Client: The site on this target, a cupin domain-containing protein from Microbispora rosea, features a tryptophan set in a beta strand. My binder is a nanobody, numbered sequentially along its chain rather than by an antibody scheme.

Target sequence: MALDVAACADIIHAVGVWQHGPGVSTDTEADEVFVVLRGSATIEVENGPVLDVGPGDVVLMPGGARTVWTVHETLRKVYAVRP

Starting nanobody: QVQLVESGGGLVQAGGSLRLSCAASGFTGPIFSMAWYRQAPGKEREWVAAIDVILGSTKYADSVKGRFTISRDNAKNTVYLQMNSLKPEDTAVYYCYVDSLDEYWGQGTQVTVSA

How do they meet?

Consultant: The structures and binding outcomes here are all computed, and none has been measured. The tryptophan, Trp18, is contacted by the binder's Ser33, Ala50, Asp52 and Lys59. The binder's framework lies along the target from His20 to Thr26, while CDR3 reaches the target's Gln19, Arg38 and Arg76. Each step is compared with the parent sequence, meaning the best design up to that point.

Client: I begin with I54Y in CDR2. The binder's Ile54 only grazes the target's Ala14 to Val17 and Tyr79. Does the variant show enhanced predicted affinity?

Consultant: No, greatly diminished, and the model finds no reliable pose. Light contact need not mean spare room: a rigid aromatic ring may be too bulky beside that strand.

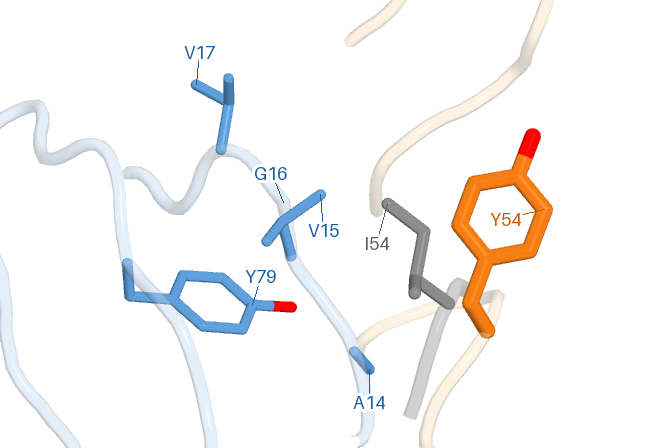
I54Y is shown near the target's Ala14 to Val17 and Tyr79, with the old side chain gray, the new one orange and target residues blue. Each close-up shows one of several predicted models, with close polar atoms joined by dashes; the text counts only contacts that most of the models share.

Client: Next is G29S in CDR1, where the glycine has no lasting contact with the target. Suppose I claim this makes a better binder. Do you agree?

Consultant: I disagree; it is predicted to be about equal. Serine makes no lasting contact either, which probably explains the indifference. The parent sequence stays.

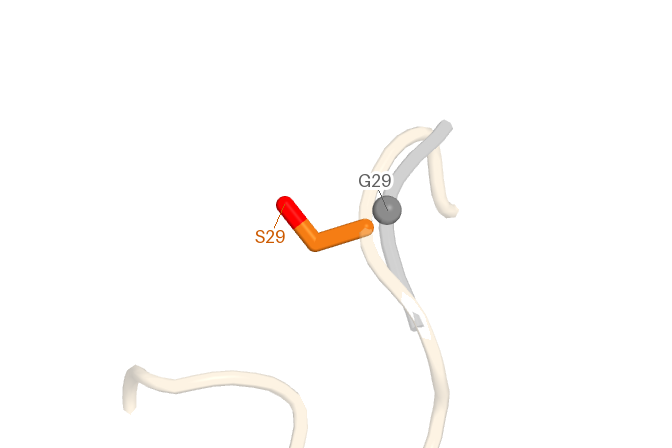
G29S is shown with no target residue near enough to draw.

Client: Also in CDR1, Phe32 rests against the target's Val17. Is it correct to say that F32G outperforms the parent sequence?

Consultant: Incorrect; it is predicted to underperform badly, with no credible docking. Glycine removes the ring that covers a hydrophobic valine, and it may loosen the loop as well.

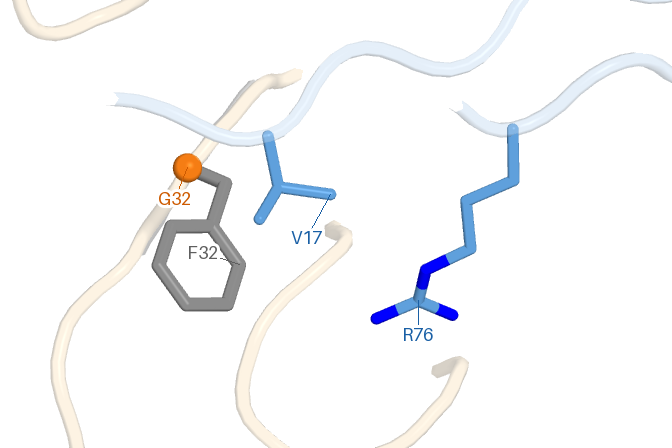
F32G is shown with the target's Val17 and Arg76.

Client: In CDR3, Glu103 forms a salt bridge with the target's Arg38. Would E103R leave the binder binding any differently?

Consultant: Yes, more weakly, by the prediction. The new arginine lies against the target's Arg76, with its positive charge close to both that residue and Arg38. Trading attraction for repulsion is the likely cost.

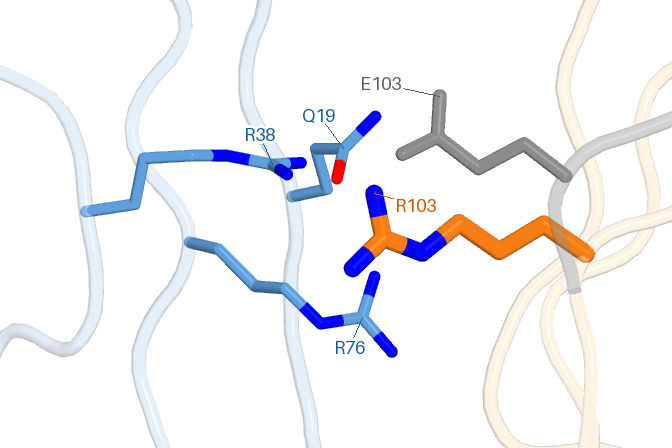
E103R is shown with the target's Gln19, Arg38 and Arg76.

Client: Now F32I, L55K and Y97E together. Phe32 contacts the target's Val17, Leu55 in CDR2 sits against its Tyr79 and Val81, and Tyr97 in CDR3 hydrogen-bonds to its Gln19. Is predicted affinity enhanced?

Consultant: No, it is sharply diminished, and no dependable complex emerges. Lysine brings charge to a hydrophobic patch and isoleucine lacks the flat ring, but the blame cannot be assigned among three simultaneous mutations.

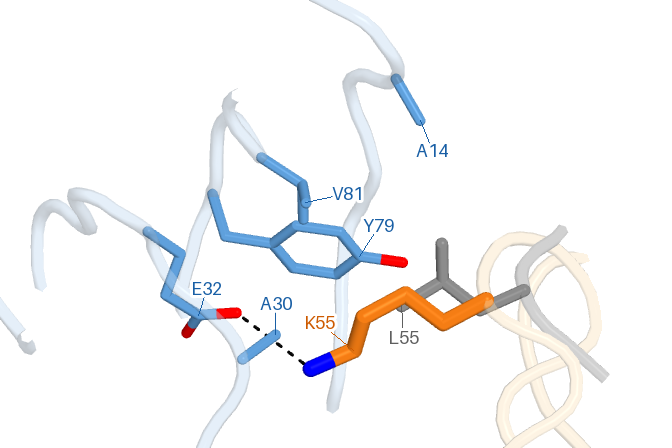
L55K is shown with target residues including Glu32, Tyr79 and Val81.

Client: Take F32P alone, again replacing the ring on the target's Val17. My claim is that it binds better. Agree or disagree?

Consultant: Disagree; it is expected to bind far worse, with no trustworthy pose. Proline is nonpolar, but it is short and constrains the backbone. Together with the glycine result, this suggests the position needs the reach of a large side chain.

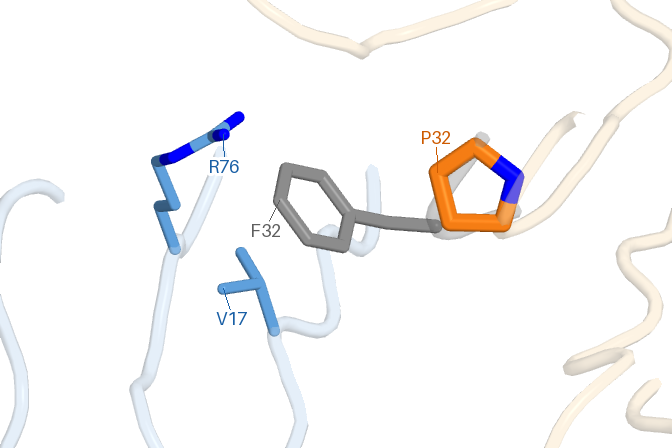
F32P is overlaid on the parent pose beside the target's Val17 and Arg76.

Client: The binder's Asp52, in CDR2, lies against the target's Trp18 and hydrogen-bonds to its Tyr79. Is it correct that D52Y outperforms the parent sequence?

Consultant: Incorrect; the prediction puts it far behind and cannot place it with confidence. An aromatic ring might seem a natural partner for tryptophan, but it probably crowds the spot and gives up the aspartate's hydrogen bond.

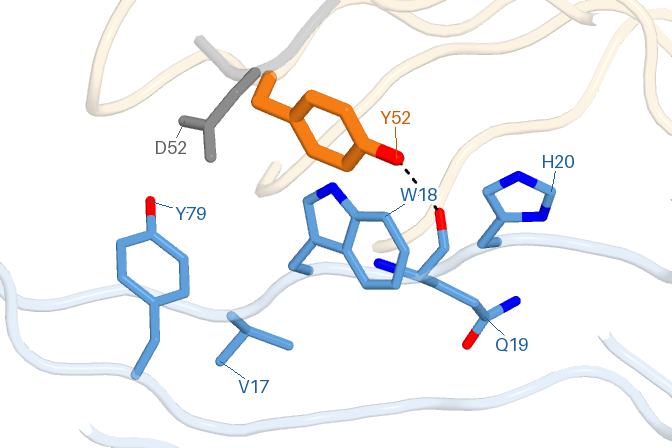
D52Y is shown with the target's Val17 to His20 and Tyr79.

Client: Would D52G, which removes that side chain from the target's Trp18 and Tyr79, change the binding?

Consultant: Yes, it is predicted to bind much more weakly, again without a settled pose. Glycine cannot crowd anything, so the aspartate seems to supply something of its own.

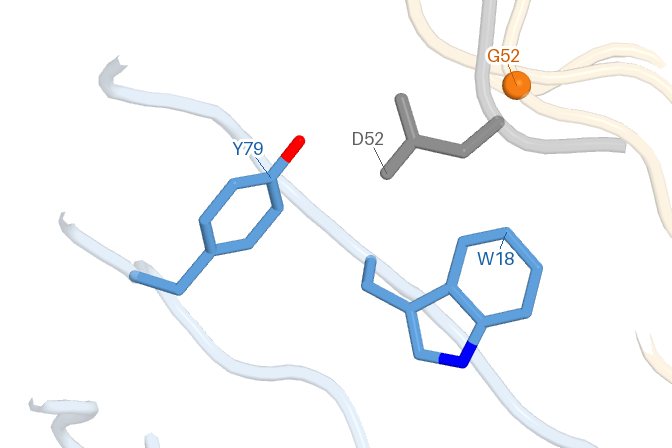
D52G is overlaid on the parent pose beside the target's Trp18 and Tyr79.

Client: D52V puts a nonpolar residue of similar size by the same two target rings. Does it enhance the computed affinity?

Consultant: No, it diminishes it greatly, and the docking is unreliable. Valine could touch the tryptophan but cannot accept a hydrogen bond from the tyrosine, so filling the space appears insufficient.

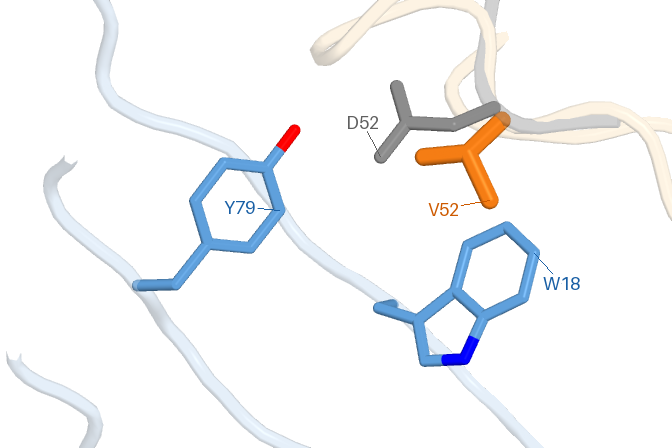
D52V is overlaid on the parent pose beside the target's Trp18 and Tyr79.

Client: D52S swaps the aspartate facing the target's Trp18 and Tyr79 for a small polar residue. Say I claim a better binder. Do you agree?

Consultant: I disagree; it is modelled as far worse, with no convincing complex. Serine can form hydrogen bonds, but it is shorter and neutral. The carboxylate's reach, its charge or both probably matter.

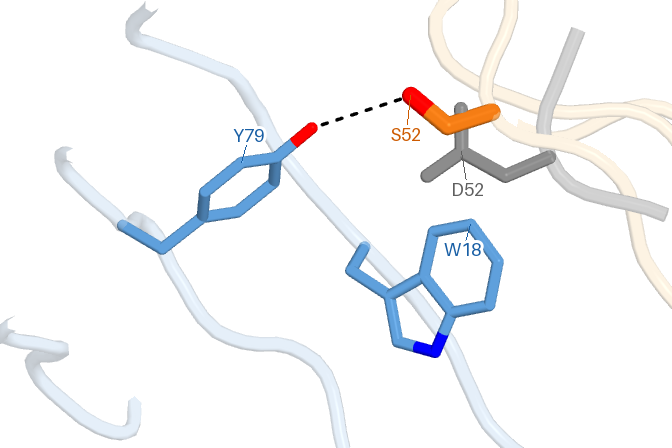
D52S is shown with the target's Trp18 and Tyr79.

Client: In CDR3, Tyr97 hydrogen-bonds to the target's Gln19. Is it correct to say that Y97S outperforms the parent sequence?

Consultant: Correct; it is predicted to outperform it, and becomes the new parent sequence. Ser97 has no persistent target contact itself. However, the binder's Trp47 gains a backbone-to-backbone hydrogen bond with the target's Pro22, and its Asp99 now rests against Gln19. Removing the bulky ring may let the surrounding surfaces settle together, which would outweigh the lost bond.

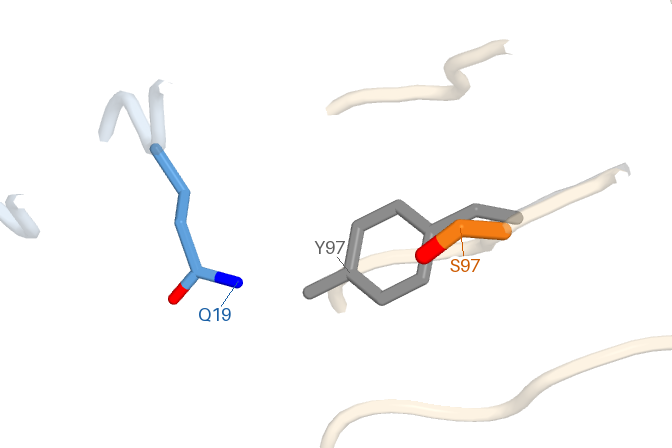
Y97S is shown with the target's Gln19.

Client: On this new parent, Asp52 still contacts the target's Trp18 and bonds to its Tyr79. Would D52W bind any differently?

Consultant: Yes, far more weakly in the prediction, with no reliable pose. Larger, smaller, nonpolar and polar replacements have all fared poorly, which points to a specific need for the aspartate's shape and chemistry.

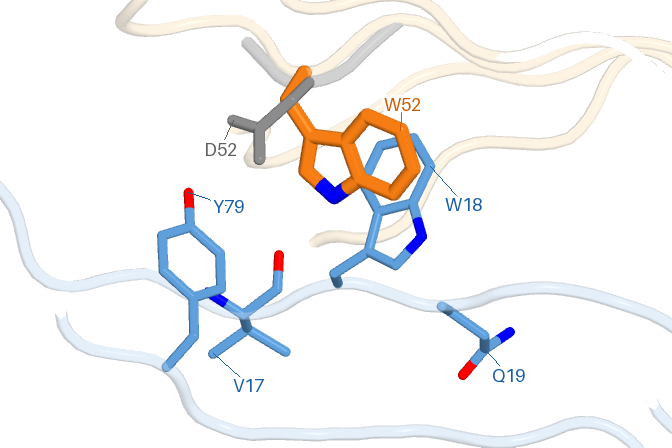
D52W is overlaid on the parent pose beside the target's Val17, Trp18, Gln19 and Tyr79.

Client: Next come D99E, S100Q and E103W, all in CDR3. Asp99 touches the target's Gln19 and forms a salt bridge with its Arg76. The Ser100 backbone hydrogen-bonds to Arg76, and Glu103 now hydrogen-bonds to Gln19. Is predicted affinity enhanced?

Consultant: No, severely diminished, and the binder's placement is uncertain. All three side chains grow and position 103 loses its acid, so crowding or lost polar contacts could be responsible. No single mutation is isolated.

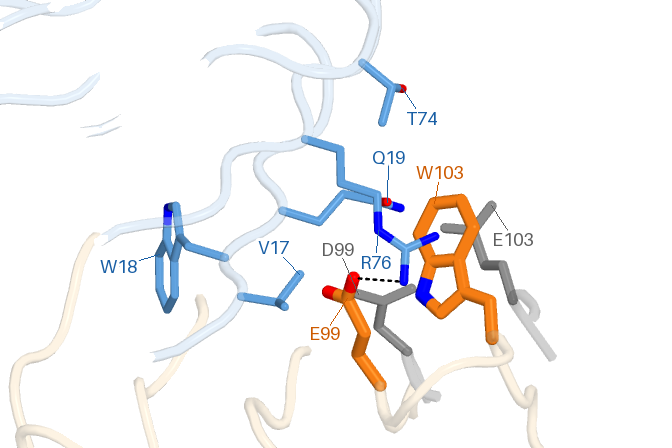
D99E and E103W are shown with target residues including Gln19, Thr74 and Arg76.

Client: Consider I54L, D99L and E103D. Ile54 brushes the target's Ala14 to Gly16 and Tyr79, Asp99 meets its Gln19 and Arg76, and Glu103 bonds to Gln19. I claim this variant binds better. Agree or disagree?

Consultant: Agree; it is predicted to bind better, and all three mutations pass into the parent sequence. Leu54 brushes the same residues as before. Leu99 keeps the contact with Gln19 but gives up the salt bridge, while Asp103 bonds to Gln19 and takes over the pairing with Arg76. The binder's Asp62 also gains packing against the target's Thr26, though Ser100 loses its backbone bond to Arg76.

One reading is that a single well-placed acid satisfies the arginine, leaving position 99 free for nonpolar packing. The credit still belongs to the set as a whole.

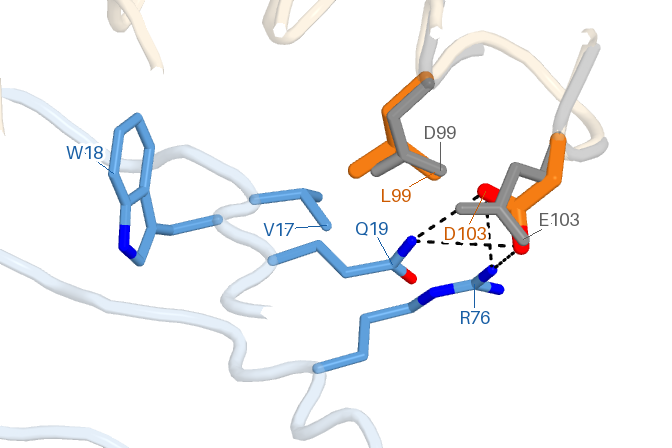
D99L and E103D are shown with the target's Val17, Trp18, Gln19 and Arg76.

Client: Now F32S, S33N and L99N. Those binder residues lie against the target's Val17, Trp18 and Gln19, respectively. Is it correct that this variant outperforms the parent sequence?

Consultant: Incorrect; it is predicted to fall far short, without a credible pose. Two hydrophobic contacts turn polar and the residue beside Trp18 grows. Losing Phe32 could be enough, given the single mutations there, so this says little about the other two.

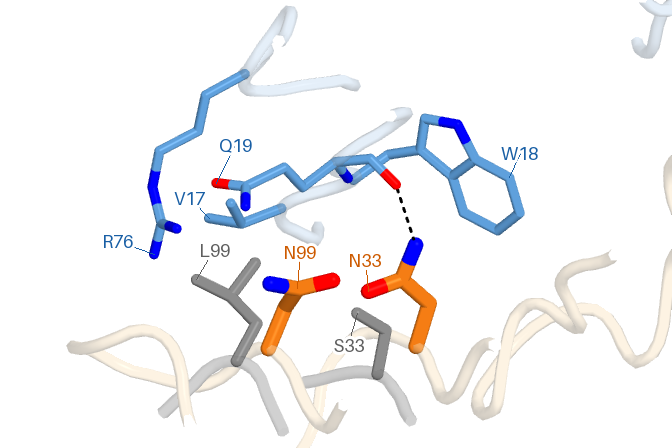
L99N and S33N are shown with the target's Val17, Trp18, Gln19 and Arg76.

Client: What about D52S, L55F and D103S? Asp52 engages the target's Trp18 and Tyr79, Leu55 rests on Tyr79, and Asp103 holds its Gln19 and Arg76. Would the binding differ?

Consultant: Yes, it is expected to be much weaker, and no dependable docking appears. D52S alone had that effect on an earlier parent and may account for it here. Removing Arg76's acidic partner could add to the loss, and Phe55 cannot be judged separately.

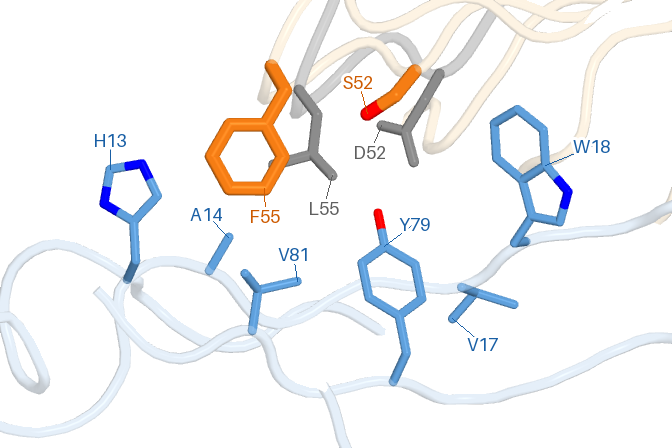
L55F and D52S are shown with target residues including Trp18, Tyr79 and Val81.

Client: Take F32W, I51Q and L99F. Phe32 covers the target's Val17, Ile51 in CDR2 skims its Trp18, and Leu99 contacts its Gln19. Does predicted affinity rise?

Consultant: No, it drops steeply, and the complex is not confidently modelled. The two larger aromatics may overfill their places, or glutamine may disturb CDR2 by replacing a hydrophobic residue. These possibilities cannot be told apart.

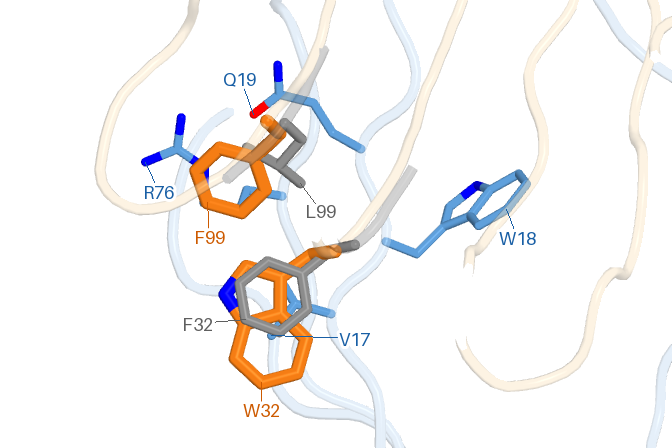
L99F and F32W are shown with the target's Val17, Trp18, Gln19 and Arg76.

Client: Then D52N, L99T and D103Y. Asp52 meets the target's Trp18 and Tyr79, Leu99 its Gln19, and Asp103 both Gln19 and Arg76. I claim a better binder. Do you agree?

Consultant: I disagree; it is predicted to bind far worse, with no trustworthy pose. Asparagine keeps the aspartate's shape without its charge, threonine offers less packing than leucine, and tyrosine cannot form a salt bridge. Since they change together, this does not establish that charge is what position 52 needs.

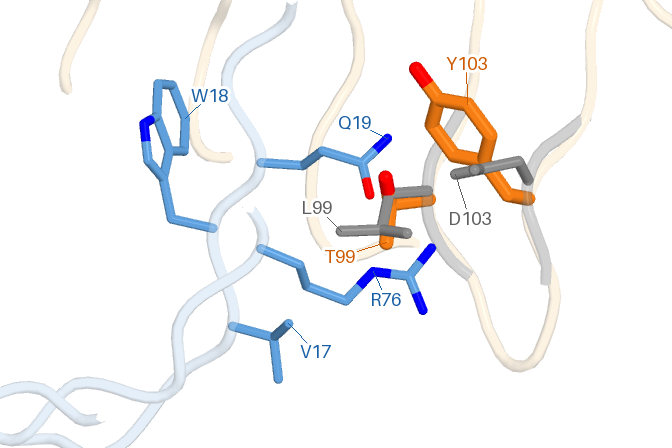
L99T and D103Y are overlaid on the parent pose beside the target's Val17, Trp18, Gln19 and Arg76.

Client: Which design is best overall?

Consultant: The one carrying I54L, Y97S, D99L and E103D. It is predicted to bind far better than the starting nanobody, although confidence in its interface is only moderate.

Final sequence: QVQLVESGGGLVQAGGSLRLSCAASGFTGPIFSMAWYRQAPGKEREWVAAIDVLLGSTKYADSVKGRFTISRDNAKNTVYLQMNSLKPEDTAVYYCSVLSLDDYWGQGTQVTVSA

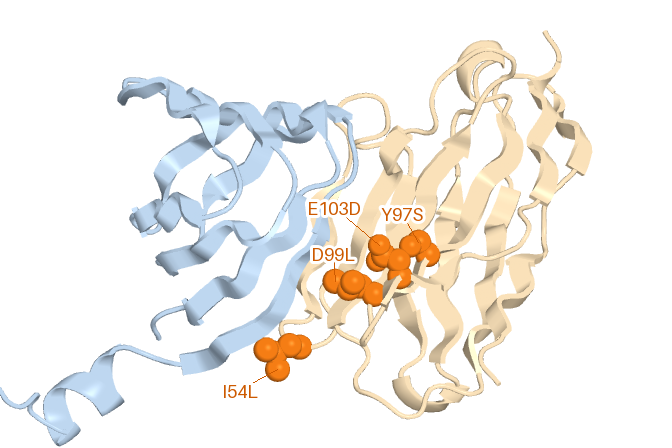
The whole final complex is shown with the target pale blue, the binder pale orange and side chains that differ from the start as orange spheres.

Client: So what does this target want from a binder?

Consultant: The predictions most clearly favor keeping the binder's Asp52 against the target's Trp18 and Tyr79, and its Phe32 over Val17. No variant that replaces either holds a reliable pose. In CDR3 they favor a small residue at 97 and, as a set with Leu54, a leucine at 99 against the target's Gln19 and an aspartate at 103 linking Gln19 and Arg76.

The modelled interface also rests on the binder's Ser33 and Ala50 at Trp18, Leu55 at Tyr79, and Lys59 paired with the target's Asp27. Framework residues Tyr37, Trp47, Asp62 and Lys65 hold the target from His20 to Thr26. None of these is varied alone, so their importance is inferred from contacts.

The predictions argue against a positive charge at 103 near the target's arginines, aromatic bulk at 52 or 54, and stripping the ring from 32. Around Trp18, they favor close-fitting side chains and well-placed acids over added size.